Mutating a nanobody against a DUF4783 protein

The surface covered by this nanobody consists of a helix and the strands and loops beside it, a mix of aromatic, aliphatic, polar and acidic side chains. It belongs to a DUF4783 domain-containing protein from the Bacteroidota/Chlorobiota group. All structures and effects described here are a structural model's predictions, plausible but untested by experiment.

The target: MKTSLNIFLLVVLFFGAMSQSYAQDKFEDEPQVIFNKIESGIKEFDVNRFSDYFQSETFVSFINGVSGSFSSNQLFFIVQDFINSYKPISFRITKISSGPQYSFATGFYNYSYEGIKGVAKFYISLKTENGSWRISQISIN

The starting nanobody: QVQLVESGGGLVQAEGSLRLSCLVSGDISDLYIMGWYRQAPGKQREFVARILFGVILNYADSVRGRFTISKDNSKKTLYLQMGSLQPEDTAVYYCRLFSRSNYWGQGTQVTVSS

Structure prediction before any mutation:
């Protein structure tokens, strides 16, 4: 009885600490995790999977002619509109380069636009901001 | 629900002008993308012009310098002023709105005779 109670208390405290740590890890995600969320979000037509990593000065350049720096709310709509119009068939990362303050991924965006297939090259960069990785640039050309 | 109604299509001779209108009804968000697309017979619908967030204008290369997109917020109407029209501009023209959802009008026919 004593041993079972002590084990139960330790397990409860352990799960509590893990819960706290998991919540903080969302904002300390490493570049590979962020690139994976971008990949899955694009493939699933869901910008919410990575929109929390936008910053107020994120630059974009897309083959639909949209180019410039946008707020996170504007960028959400721009990216959502793009992937709804240039529907992803595949999003294949071919290179990732990671440094202490700067990381990027490149690859190919295969799409269907109004039933016609095409290929664009993408470049996505991340930089640290106050110890957290954020999306700095998205280019799909 | 949002509805889009195009008007202003018709028959016009080459080098002529035409203005299309798209009346927007219903509630939309503060952030939106509106534009014009066109579809010629046997071809895919292609982008013509768009307004991002009421202020940023984009044009397809084939219409740049000839077409002008604008919006009158008081009339809830998107316009496409088409100048220097050519037979290749013959198509059904569609108004599009993207906000929370993607909305299309029924289209208006533009026919440019040579």
């Amino acid at each position: 009885m004593k041993t079972s109670l002590n084990i139960f208390l330790l397990v409860v405290l352990f799960f509590g600490a893990m819960s706290q740590s998991y919540a903080q890890d969302k904002f300390e995600d490493e570049p590979q995790v962020i690139f994976n969320k971008i990949e899955s979000g694009i493939k699933e037509f869901d910008v919410n999977r990575f929109s929390d990593y936008f910053q107020s000065e994120t630059f974009v350049s897309f083959i639909n002619g949209v180019s410039g720096s946008f707020s996170s709310n504007q960028l959400f709509f721009i990216v959502q509109d793009f992937i709804n119009s240039y529907k992803p068939i595949s999003f294949r990362i071919t290179k990732i380069s990671s440094g202490p303050q700067y990381s990027f991924a490149t690859g190919f965006y295969n799409y269907s636009y109004e039933g016609i297939k095409g290929v664009a090259k993408f470049y996505i960069s991340l930089k640290t901001e106050n110890g957290s990785w954020r999306i700095s640039q998205i280019s799909i050309n | 629900q949002v509805q889009l109604v195009e008007s202003g299509g018709g028959l016009v001779q080459a080098e002529g002008s035409l203005r299309l209108s798209c009346l927007v009804s219903g509630d939309i968000s503060d952030l939106y993308i509106m534009g014009w697309y066109r579809q010629a017979p046997g071809k895919q619908r292609e982008f013509v012009a768009r307004i991002l967030f009421g202020v940023i204008l984009n044009y397809a290369d084939s219409v740049r310098g000839r077409f002008t997109i604008s919006k009158d917020n008081s009339k809830k109407t998107l316009y496409l002023q088409m100048g220097s029209l050519q037979p290749e501009d013959t198509a059904v023209y569609y108004c599009r709105l993207f906000s929370r959802s993607n909305y299309w009008g029924q289209g208006t026919q533009v026919t440019v005779s040579s």

Residues are numbered sequentially along each chain, with no antibody scheme. At the start, the binder's CDR1 and CDR3 loops lay against F77 and D81 on the target helix. CDR2 reached from that helix to the strand residues V66 and F70, while the framework met target E114 and I116.

Round 1 tried N102L in the binder's CDR3. Predicted affinity was higher, and the mutation was kept. Neither asparagine nor leucine made lasting contact with the target, but binder I33 now touched target I78, and binder R45 gained a backbone hydrogen bond to target Y113. The benefit was presumably indirect, perhaps a shift in how the nanobody sat.

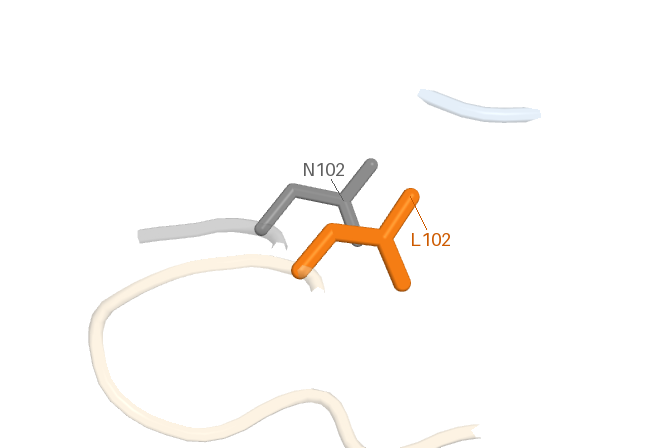
N102L, with no target residue near enough to draw; close-ups show old side chains in gray, new ones in orange and target residues in blue. Only one of the repeated predictions is pictured each time, with dashes for its possible hydrogen bonds; some don't hold up in repeat predictions, and the text doesn't count them.

Round 2 added F53N and V55L in CDR2. The pair was predicted to boost binding and was carried forward. Binder F53 had rested against target F70, Q74, F77 and I78, all of which the asparagine gave up. Meanwhile, the longer leucine at 55 reached F70, where valine had made no stable contact. Binder L31 picked up target N73, binder I33 picked up F77, and binder L52 traded V66 for Q74, though the new hydrogen bond to Y113 disappeared. Removing a bulky ring may have let its neighbors settle onto the helix, but neither mutation can be credited alone.

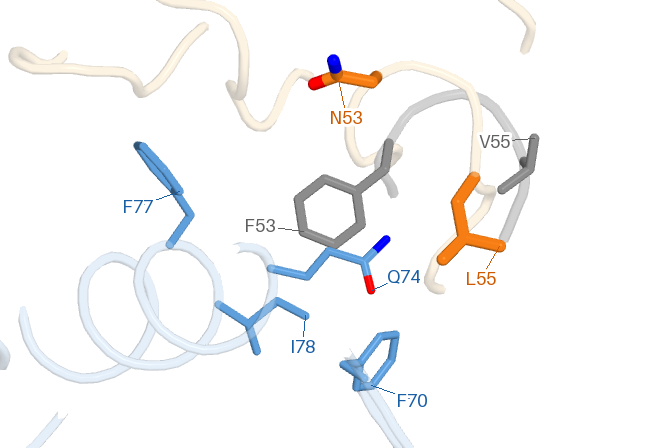
F53N and V55L beside target F70, Q74, F77 and I78.

In round 3, N53D was predicted to be beneficial, giving a new best design so far. Like asparagine, the similarly sized aspartate had no persistent partner on the target. New packing appeared elsewhere: binder D30 on target F77, binder L31 on Q74, and binder R100 on F76. The negative charge may have influenced the nearby loops, although the contacts do not show how.

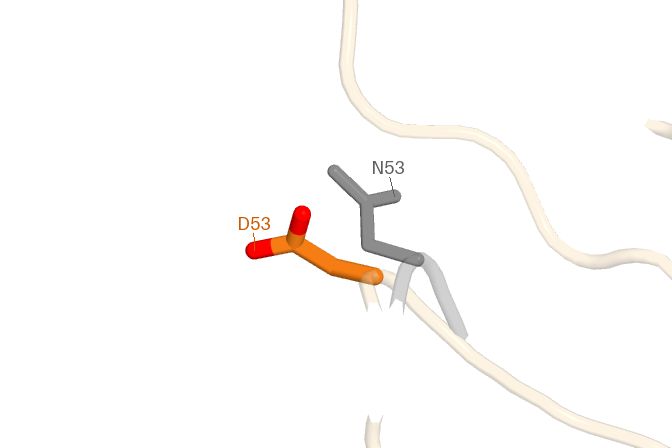
N53D, with no target residue close enough to be shown.

Round 4 tested L55M, which was predicted to be neutral, so leucine stayed. Both side chains lay against target F70, suggesting that either of these flexible hydrophobic residues could cover the ring.

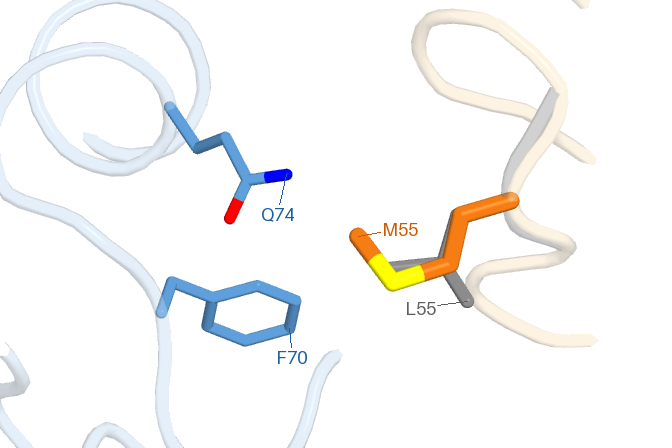
L55M with target F70 and Q74.

Round 5 made L31N in CDR1. It was expected to hurt and was dropped. Leucine had spanned target N73, Q74 and F77, whereas asparagine held only F77. A polar amide probably fitted this stretch of helix less well, and a new contact between binder F98 and target N84 did not compensate.

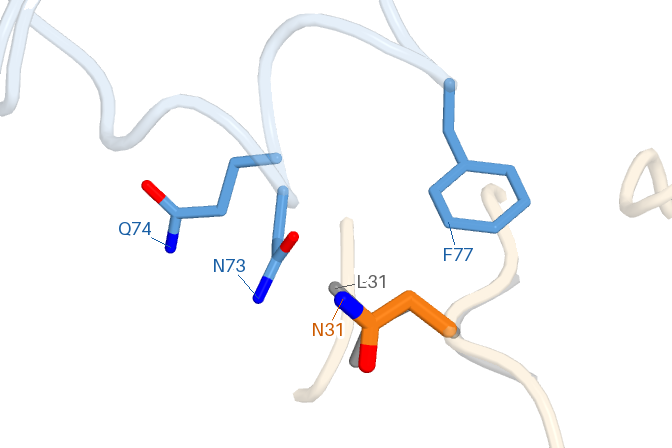
L31N beside target N73, Q74 and F77.

Round 6 combined L55G and L57R in CDR2. By the model, this variant was far less likely to bind. Binder L55 had covered target F70, and L57 had sat on a hydrophobic patch formed by V66, F70 and I78. Afterward, the nanobody could not be placed reliably. Removing one side chain and putting a charge on that patch could each have contributed.

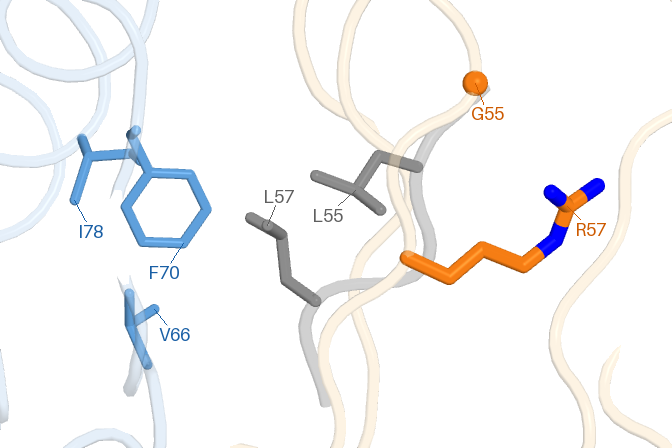
L55G and L57R with target V66, F70 and I78.

With L52D in round 7, predicted affinity was much lower. This CDR2 leucine had leaned on target Q74 and I78, and the variant had no dependable binding position. Aspartate is costly to pull away from water, which likely made it a poor neighbor for I78.

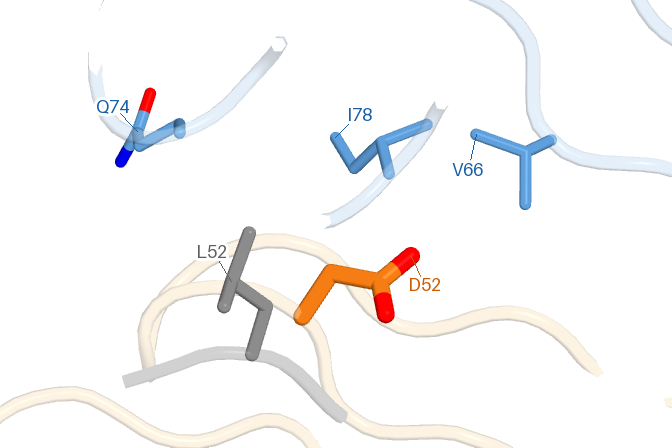
L52D overlaid on the earlier pose, with target V66, Q74 and I78.

Round 8 introduced I33D in CDR1, and it was predicted to be strongly deleterious. Isoleucine had nestled against target F77, I78 and D81, but no convincing complex emerged with aspartate. The mutation probably both removed hydrophobic packing and brought a negative charge up against D81.

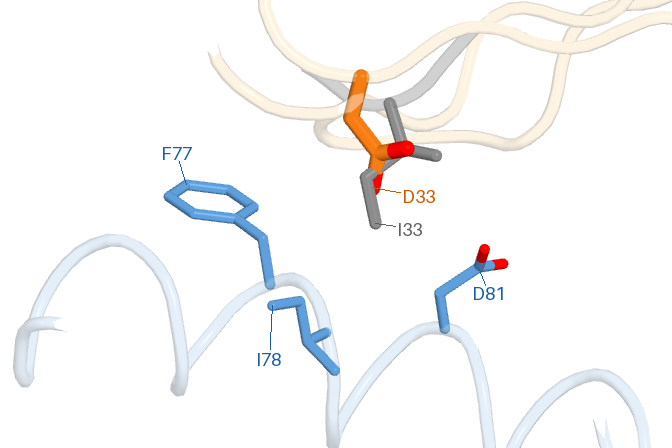
I33D on the earlier pose, beside target F77, I78 and D81.

In round 9, F98L in CDR3 was predicted to diminish binding. Leucine retained the ring's contacts with target Q80 and D81 and added N84, and binder R50 gained a salt bridge to D81. However, the contacts acquired in round 3, with target F77, Q74 and F76, were lost. The aromatic ring may have helped seat the loops along the helix in a way that outweighed those local gains.

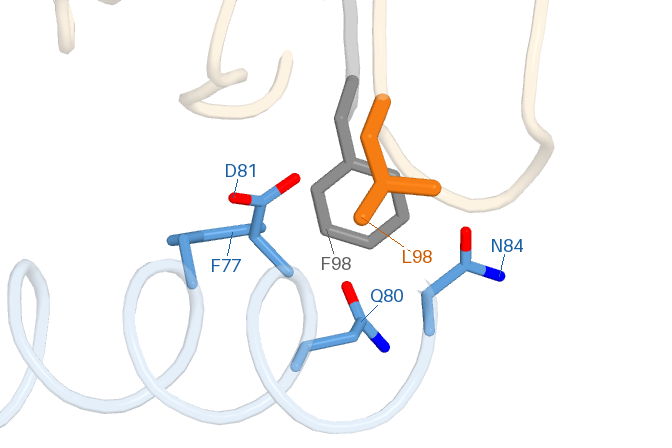
F98L with target F77, Q80, D81 and N84.

Round 10 paired L57G in CDR2 with S99P in CDR3. Together they were expected to hurt badly, and the model found no trustworthy placement. Glycine removed the side chain covering target V66, F70 and I78. Serine had only grazed target F77, but proline could have bent the loop, so the cause remained ambiguous.

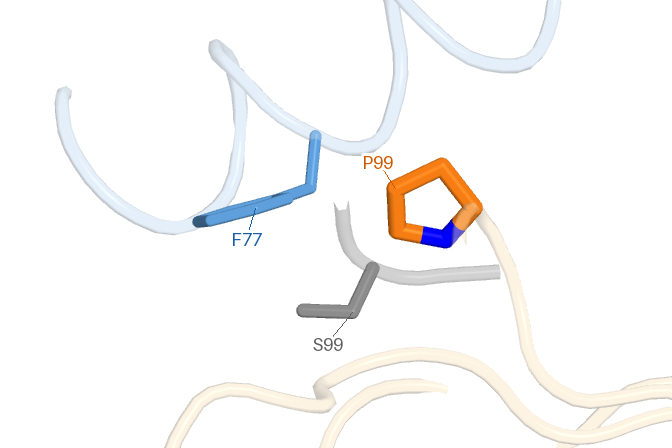
S99P overlaid on the earlier pose, near target F77.

Round 11 changed adjacent CDR2 residues with L57Q and N58V. Predicted affinity fell far below that of the best design so far, and the binding position became uncertain. Binder N58 had hydrogen-bonded to the backbone of target N64 while lying against G65 and V66. Valine's side chain cannot form that bond, and glutamine made position 57 polar beside a hydrophobic patch. Either could have mattered.

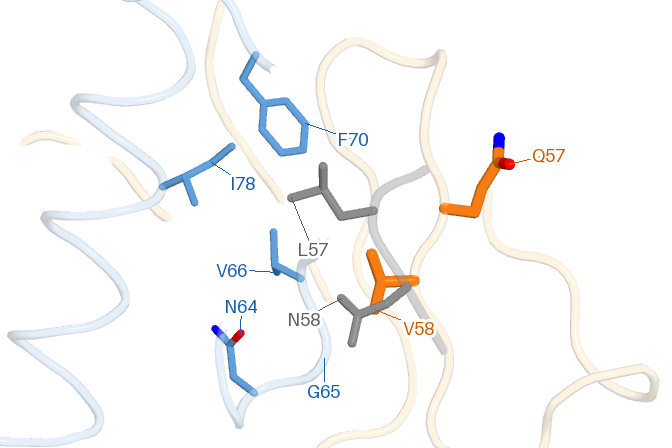
L57Q and N58V on the earlier pose, with target N64, G65, V66, F70 and I78.

L31V and N58K, in round 12, were predicted to diminish binding sharply, leaving no well-defined complex. Valine may have been too short to span target N73, Q74 and F77, and lysine too long to reproduce asparagine's bond to the N64 backbone. Their effects could not be separated.

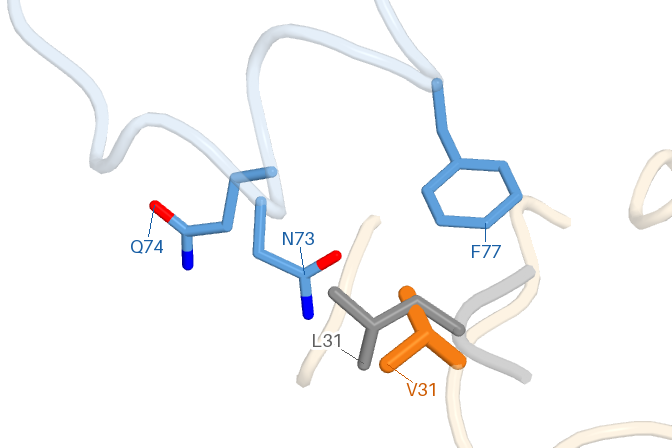
L31V on the earlier pose, beside target N73, Q74 and F77.

Round 13 tried D30I in CDR1, which was predicted to be deleterious. Aspartate had touched target F77, yet isoleucine, despite being hydrophobic, made no lasting contact. Binder L31 also lost target Q74, and binder R100 lost F76 and F77. The aspartate may have been supporting the arrangement of CDR1 and CDR3.

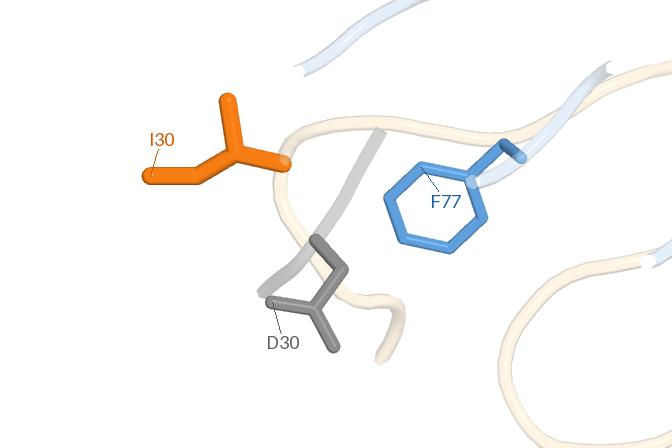
D30I with target F77.

Round 14 put aromatic rings into CDR2 with R50Y and L57F. The model rated the result much less likely to bind. Binder R50 had hydrogen-bonded to the target's N64 backbone and rested on N64 and V66. Now the nanobody sat differently, with Y50 against target P100, Q101 and Y102, and F57 without a stable partner. One or both rings may have fitted the original site poorly.

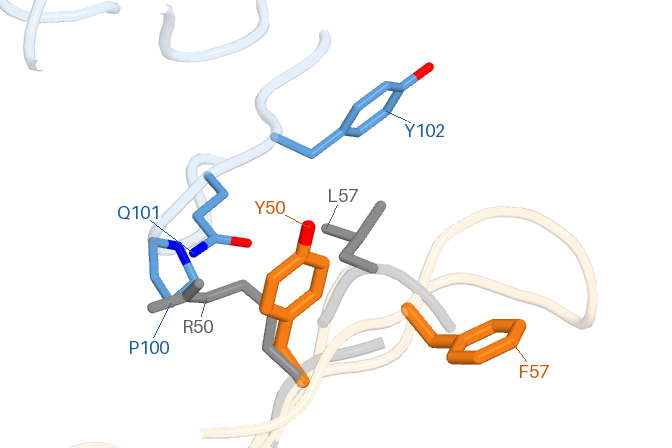
R50Y and L57F with target P100, Q101 and Y102, the earlier binder overlaid on the variant's pose.

In round 15 came L31M and L52F, and predicted affinity was far lower. The leucines had together covered target N73, Q74, F77 and I78, and their replacements yielded no reliable complex. Both new residues were hydrophobic, so shape or size was the likelier problem at one or both sites.

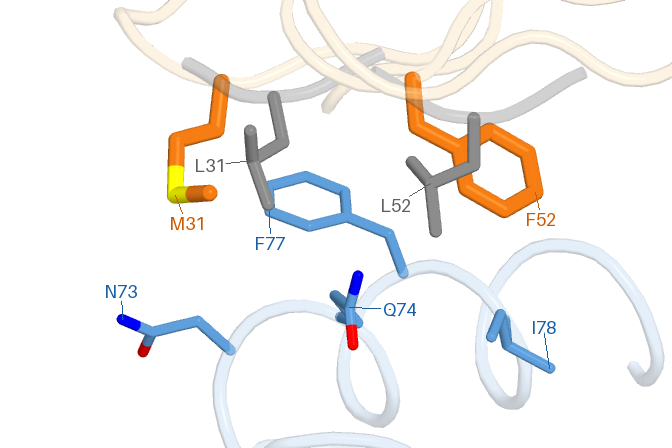
L31M and L52F beside target N73, Q74, F77 and I78.

Round 16 combined I33P and S99A, a pair predicted to be highly deleterious. The model could not settle on a placement. Proline may have spoiled the packing of position 33 against target F77, I78 and D81 or distorted the backbone. Serine's slight contact with F77 seemed less to lose, but S99A was not tested alone.

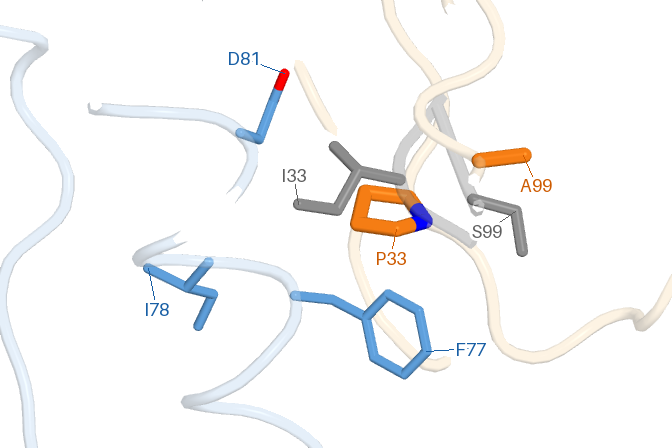
I33P and S99A on the earlier pose, with target F77, I78 and D81.

Round 17 tested N58E by itself. It was expected to hurt severely, and no clear binding position remained. Glutamate is longer than asparagine and, when charged, cannot donate a side-chain hydrogen bond. It probably could not preserve the fit against target N64, G65 and V66.

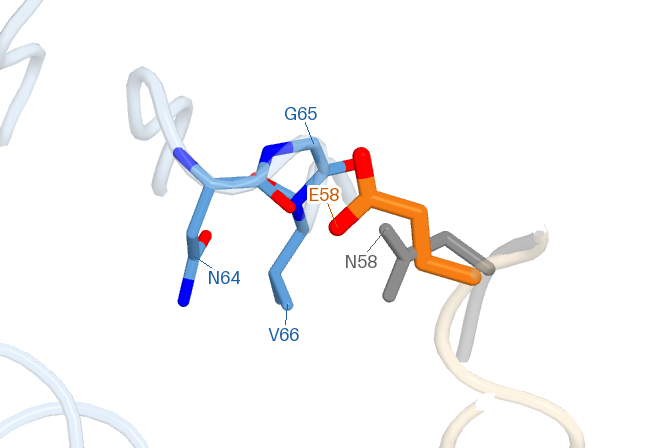
N58E overlaid on the earlier pose, with target N64, G65 and V66.

In round 18, R96H in CDR3 was predicted to diminish binding greatly. Arginine had formed a salt bridge with target D81 and a hydrogen bond to S85, and the variant could not be positioned with confidence. Histidine, shorter and mostly uncharged, likely lacked both the reach and the charge.

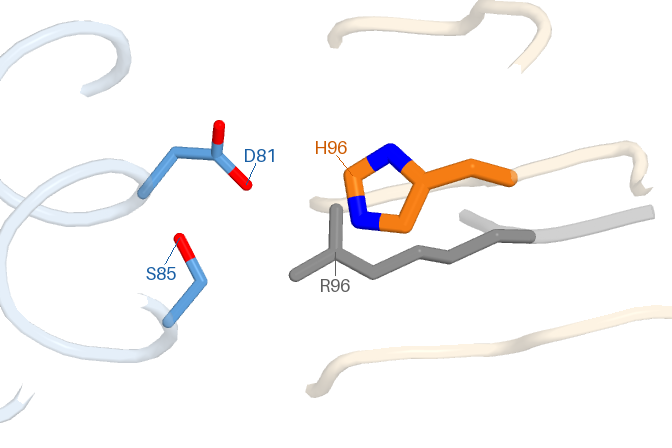
R96H with target D81 and S85.

The best design overall was the one from round 3, carrying F53D, V55L and N102L relative to the start. Its predicted affinity was far higher than the starting nanobody's, although confidence in its modeled interface was only moderate.

The final nanobody: QVQLVESGGGLVQAEGSLRLSCLVSGDISDLYIMGWYRQAPGKQREFVARILDGLILNYADSVRGRFTISKDNSKKTLYLQMGSLQPEDTAVYYCRLFSRSLYWGQGTQVTVSS

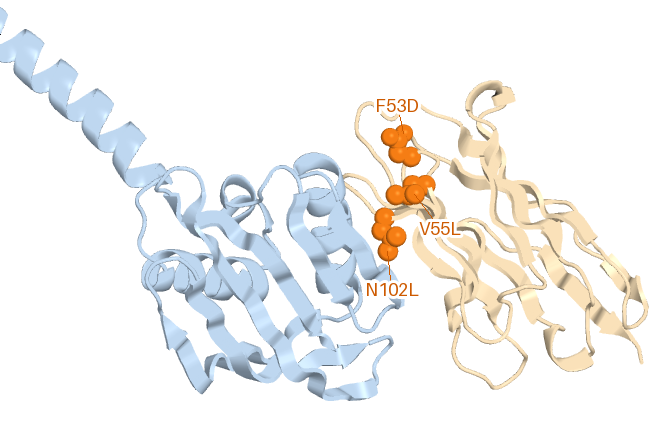
The whole final complex, with the target in pale blue, the binder in pale orange and the side chains changed by F53D, V55L and N102L as orange spheres.

The predictions favor a binder that lays aliphatic side chains across this target's helix and adjoining strand: L31, I33 and L52 along the helix, L57 on the patch of target V66, F70 and I78, and leucine or methionine at 55 over F70. Around these, they favor binder R96 paired with target D81, N58 and probably R50 bonding to the target's N64 backbone, and phenylalanine over leucine at 98. The framework's contacts with target E114 and I116 persisted but were never tested, and positions 50 and 57 were only changed alongside others.

The model also preferred aspartate at binder positions 30 and 53 and leucine at 102, apparently for largely indirect reasons. It argues against putting charged or polar residues in the hydrophobic center, stripping that center with glycine or proline, crowding it with larger rings, or giving up the asparagine at 58 or the arginine at 96.